# A minibinder against a helical site on a TerB-like protein

A tryptophan, the only one in its chain, lies among the helices of this site. The target is a putative tellurite resistance protein B-like protein from Thermonema, possibly a single domain of it, and the binder has 64 residues. Every structure and outcome here is computed, and none is measured.

Target sequence: MYPENLTVCMTPEEKEVLLLLEYAIFRYHGFDDNERERLENDAAAMHAQAQLEKVYAFVDDILQKTNQSEVAVFEATLRRIKEVFAQLPEERRLEYVIQVWNANKAKGYVTEIEAIAMLKVAKELGVQRGFVEYVRQKR

Starting binder: MTLFERLINNGDEKSVELVKSIYKAQIDGFDREKADKYIKELRERGFTADQIFEAALDYAEEIN

Predicted complex (target, then binder):
């Protein structure tokens, strides 16, 4: 479940991109019913069900055009994240990365490759140091 | 002392190289297959999932 104060400040485009990132990370070891339920609950909590439908369409389009390339999905996701989140203050970018990290952990066991993908996201948004500090302190 | 620093100090150059290679493959690039392969090699060397992530965090912190 997302923190209530974070969702109050989000634009529809920020919600869409956050859900896209969450979806892309969840897909790293397959996308099961538990992950689908979590993603759909997160979208509902943000009043962003319309944005989630756009996320599904965006990913489906890439998969169709690239013959099911998950690499292409993640590359496209990072481009969208940089377009939308990089314009935000550092603390906001870090908050969103942490939000996706916490959503991924809340669904259960986090694979090594999923965790390492989050490091890449943090690096691309210029918040890797803050992300590492957060992960270490919350242990 | 971090896990990554312990690997260096103990002379475990293969494990050190695997951690760096995971970072290069997945974080500097988009080569998930190579990253998964290197992760599997670390698992075969006795590292847990948490330890592999810890070592990657340690390395990321060192180079930033």

Each step makes replacements in the working design, the best binder so far, and is compared with it.

## The end of binder helix 2 and the face of helix 4

Would D28W strengthen the binder's predicted grip?

Result: No, the modelled grip weakens. D28, at the end of helix 2, forms a salt bridge with target K123. Tryptophan adds bulk and cannot pair with that charge, but the variant has no reliable pose to confirm this explanation.

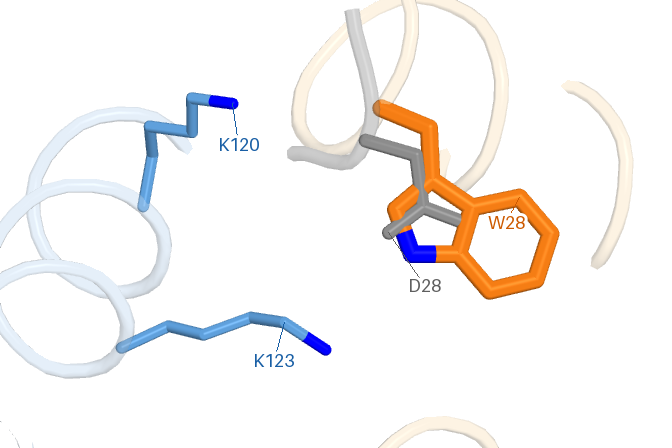
D28W beside target K120 and K123, with the old side chain gray, the new one orange and target residues blue. In every panel, a dashed line is a polar contact in that particular model; the discussion ignores those that don't recur across predictions.

Is F53M predicted to favour or disfavour binding?

Result: It does neither, so F53 stays. In helix 4, the ring rests against target W101, A115, L119 and V135, whereas methionine meets target E112 and A115. The position seems to tolerate another large nonpolar side chain.

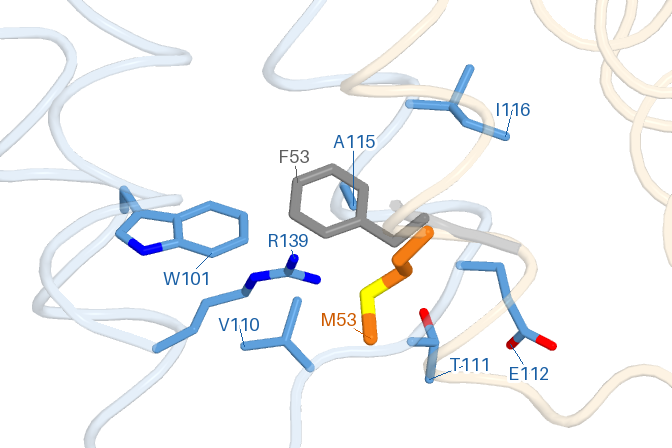
F53M among target residues including W101, E112 and A115.

Which way does predicted binding move with L57M?

Result: Sharply upward, and M57 joins the working design. This helix 4 position keeps target L119 and V132 and now reaches V135, which binder F53 gives up. A longer, unbranched side chain probably fits this hydrophobic patch better.

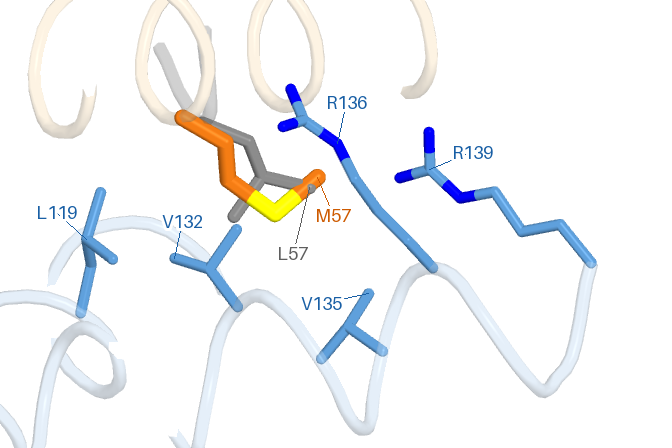
L57M with target L119, V132, V135 and R136.

How would E61R change the modelled interaction?

Result: It would weaken it, so E61 stays. Both side chains touch target V132 from late in helix 4, but the salt bridge to target R136 gives way to neighbouring positive charges, which likely repel.

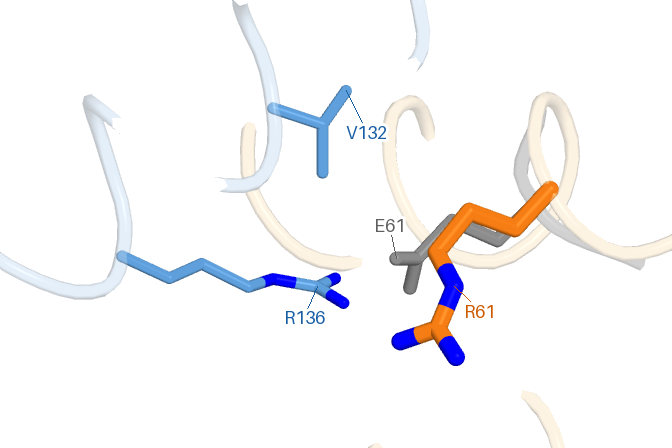
E61R beside target V132 and R136.

## The binder loop and the helices around it

Does K24R+F30N+A49P disrupt the predicted association?

Result: No, it promotes it, and all three are carried forward. In the loop, F30 lies against target F74, E75, L78 and K120, while N30 hydrogen-bonds to E75. Position 24 in helix 2 has no lasting partner either way, and position 49 in helix 4 still touches target E112. No single replacement can take the credit.

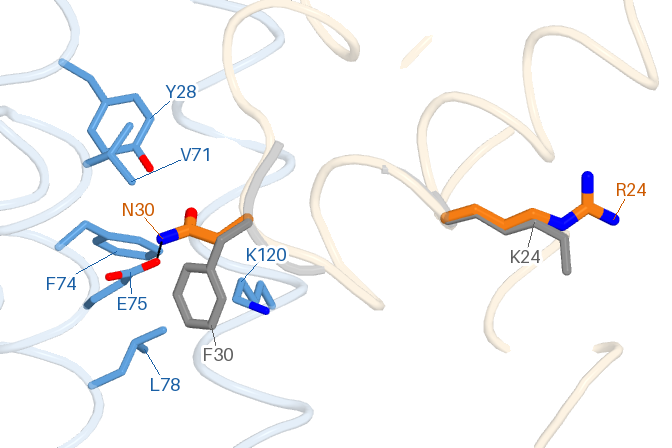
F30N and K24R, with target residues including F74, E75 and K120.

Would adopting I27R+R32Y+A56D improve our predicted hit?

Result: No, it is a large setback, and we discard it. I27 in helix 2 nestles against target I116, L119, K120 and K123; R32 in helix 3 bonds to the backbone of target Y28; A56 in helix 4 grazes target I116 and L119. Placing charges beside that nonpolar surface is plausibly costly, though the variant yields no trustworthy pose.

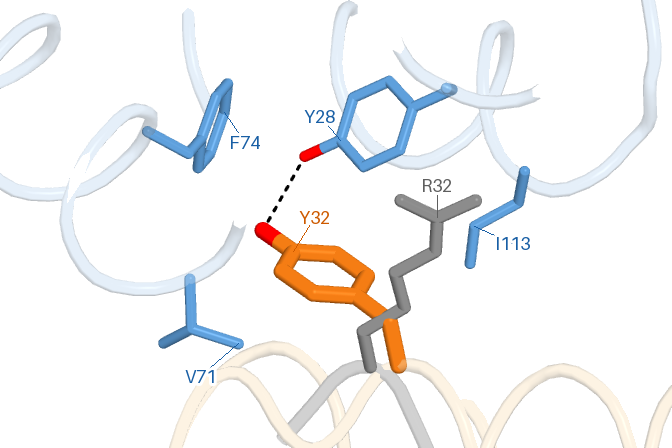
R32Y near target Y28, V71, F74 and I113.

Would E41Q tighten the computed grip?

Result: No, it stays roughly where it was, and we keep E41. Neither side chain at this helix 3 position holds a steady contact with the target, so its charge probably matters little.

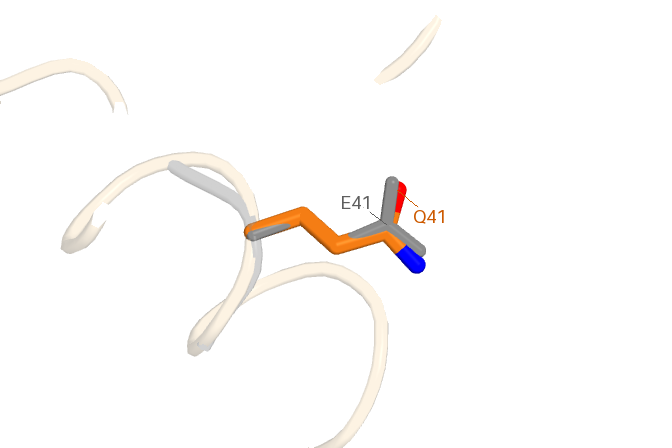
E41Q, with no target residue near enough to draw.

Does the prediction count A60R for or against binding?

Result: Against, so A60 remains. The helix 4 alanine only brushes target L119 and Q128. Arginine bonds to Q128 and leans on target R129, but binder N64 loses its own bond to Q128 and binder E61 leaves target V132. The newcomer may crowd its neighbours.

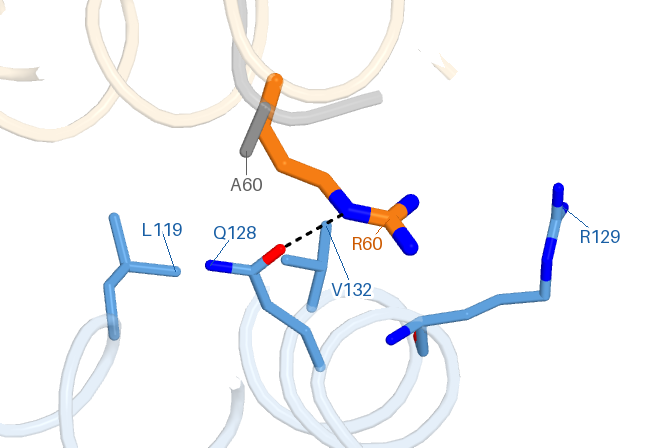
A60R with target L119, Q128, R129 and V132.

In which direction does D36L take predicted binding?

Result: Upward, and L36 enters the working design. Both residues touch target I113 from helix 3, but leucine is likely a better neighbour for isoleucine than a charged carboxylate is. Binder Q26 also settles against target Y28, and binder R32 against target V71.

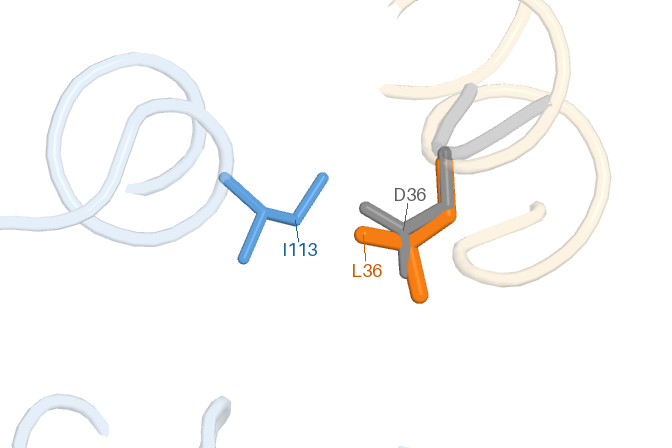
D36L beside target I113.

What would N30Q+A56G+A60L do to the modelled interaction?

Result: It would weaken it greatly, and none is kept. Q30 still touches target E75 but lacks the loop's hydrogen bonds to E75 and target Y28. Glycine may destabilize helix 4, while L60 presses into target L119, K123 and Q128. The bonds from binder Y23 to Q128 and binder D28 to K123 vanish, and we cannot apportion the blame.

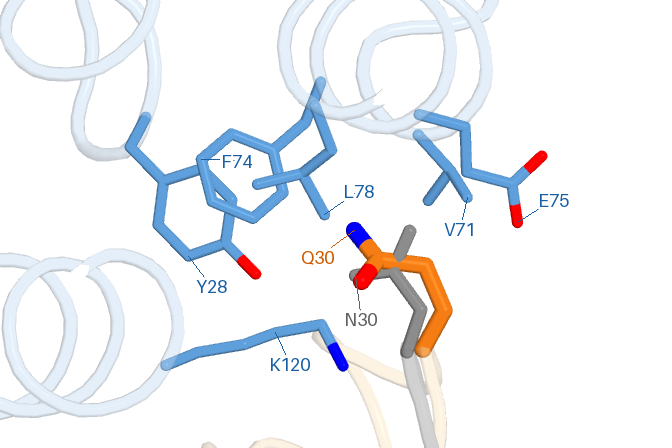
N30Q with target residues including Y28 and E75.

## Polar contacts around the hydrophobic centre

Is association predicted to suffer with E61Q?

Result: No, it is essentially unaffected, and E61 stays. Glutamine gives up the salt bridge to target R136 but touches target R129 and V132. This suggests that the bridge is dispensable, and that the trouble with arginine here is its positive charge or size.

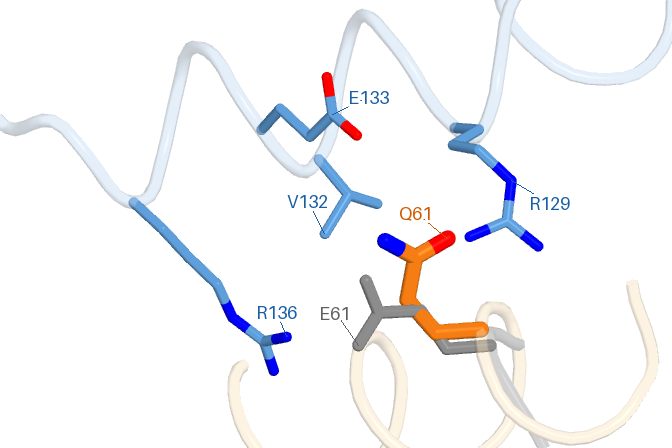
E61Q with target R129, V132, E133 and R136.

Would the Q26S variant make a better predicted hit?

Result: No, a setback, so we keep Q26. From helix 2, glutamine bonds to target Y28 and lies against target I113 and I116. Serine seems too short, merely skimming the surface, and binder R32 also loses its bond to the Y28 backbone.

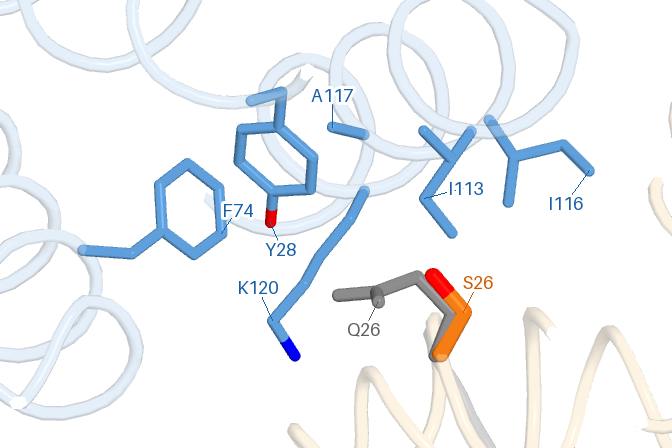
Q26S among target Y28, I113, I116 and K120.

Would R32F give a firmer modelled hold?

Result: No, a looser one, so R32 stays. Phenylalanine keeps target Y28 and V71 and adds F74, but cannot bond to the Y28 backbone. Binder Q26 loses Y28 too, suggesting that these two polar residues support each other.

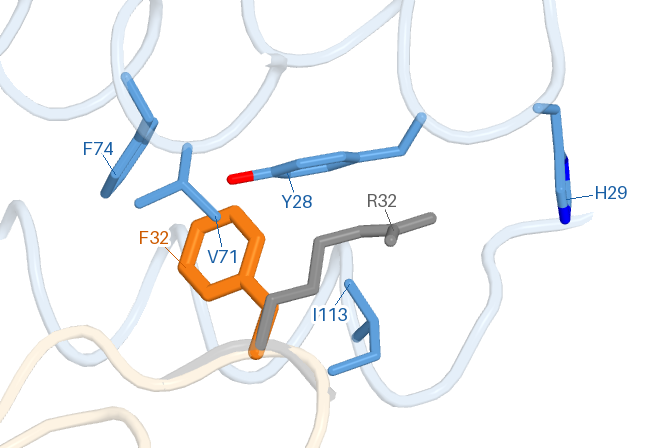
R32F near target Y28, V71 and F74.

Does Y23F help or hinder predicted binding?

Result: It hinders it, and Y23 remains. This helix 2 tyrosine hydrogen-bonds to target Q128. Without the hydroxyl, the ring only grazes target K123, and binder M57 slips off target L119. The hydroxyl probably helps seat the binder.

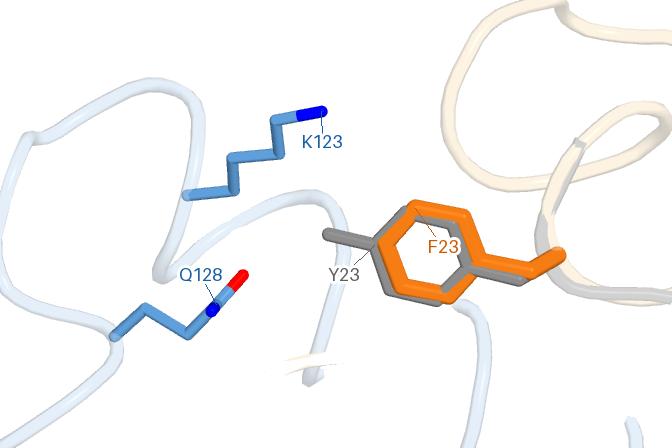
Y23F beside target K123 and Q128.

Where does computed binding go with I27A+R43Q+E61R?

Result: Steeply downward, and we set it aside. A27 retains the backbone bond to target K120 but loses isoleucine's side-chain contacts. In helix 3, Q43 reduces a salt bridge with target E112 to a hydrogen bond, and R61 again faces target R136. All three may contribute.

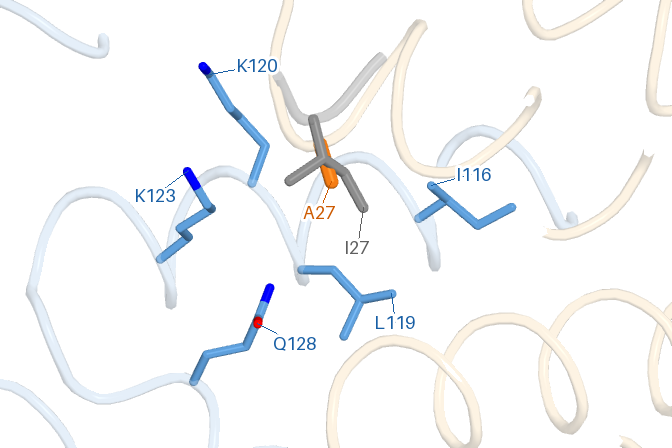
I27A with target I116, L119, K120 and K123.

How would I27E+N30I+A60T alter the predicted interaction?

Result: It would weaken it severely, and the working design stands. E27 keeps only the backbone bond to target K120. I30 trades hydrogen bonds for contact with target Y28 and F74, and T60 rests against target Q128. Binder Y23 and Q26 lose their hydrogen bonds too, so the cause cannot be isolated.

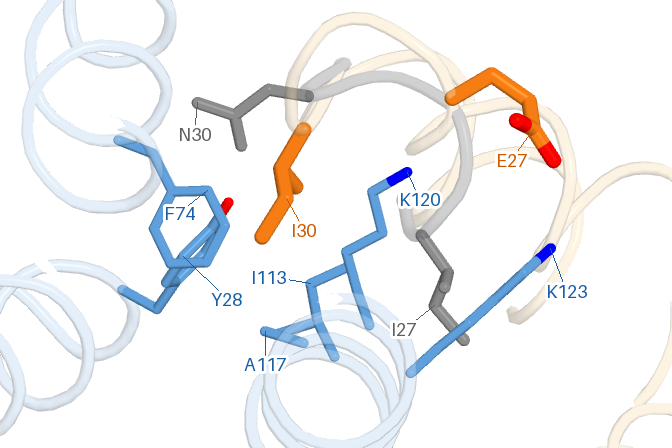
I27E and N30I near target Y28, F74 and K120, with the old binder laid onto the new pose.

Does R43S disturb the modelled association?

Result: Yes, it disrupts it, and R43 stays. Arginine forms a salt bridge with target E112, while serine finds no steady partner. Length and positive charge both plausibly matter here.

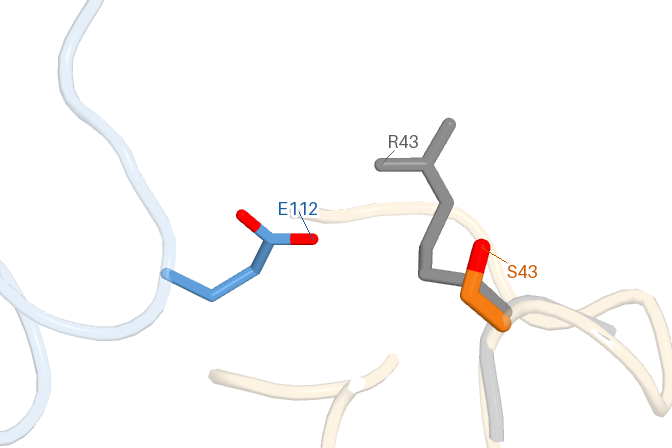
R43S beside target E112.

## What this target wants from a binder

The best design carries K24R+F30N+D36L+A49P+L57M. It is predicted to bind far better than the start, with a confidently modelled interface.

Final binder: MTLFERLINNGDEKSVELVKSIYRAQIDGNDREKALKYIKELRERGFTPDQIFEAAMDYAEEIN

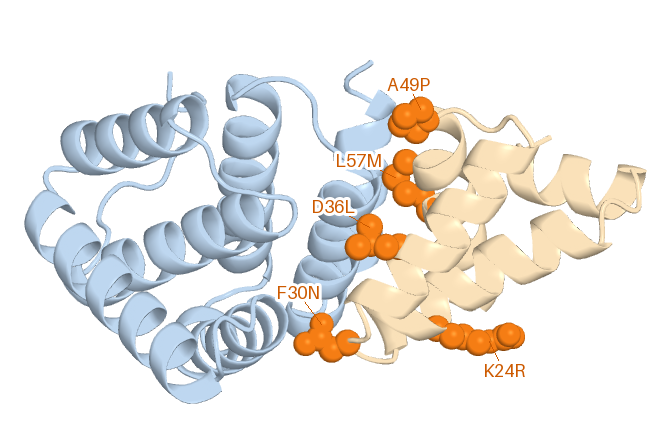
The final complex, with the target pale blue, the binder pale orange and side chains that differ from the start as orange spheres.

The predictions favour nonpolar side chains over the target's hydrophobic surface: methionine at binder position 57 against L119, V132 and V135, leucine at 36 against I113, and phenylalanine or methionine at 53 near A115. Binder I27 also looks worth keeping, although it is only ever replaced alongside other residues.

Around that centre, they favour specific polar pairings: binder Y23 with target Q128, binder Q26 and R32 with target Y28, binder D28 with target K123, and binder R43 with target E112. Binder N30 bonds to target E75 and Y28, though its own contribution is untested. Position 61 accepts glutamate or glutamine.

The predictions argue against a positive charge at binder position 61 facing target R136, against enlarging binder A60, and against shortening these polar anchors or trading them for aromatic rings that cannot make the same bonds.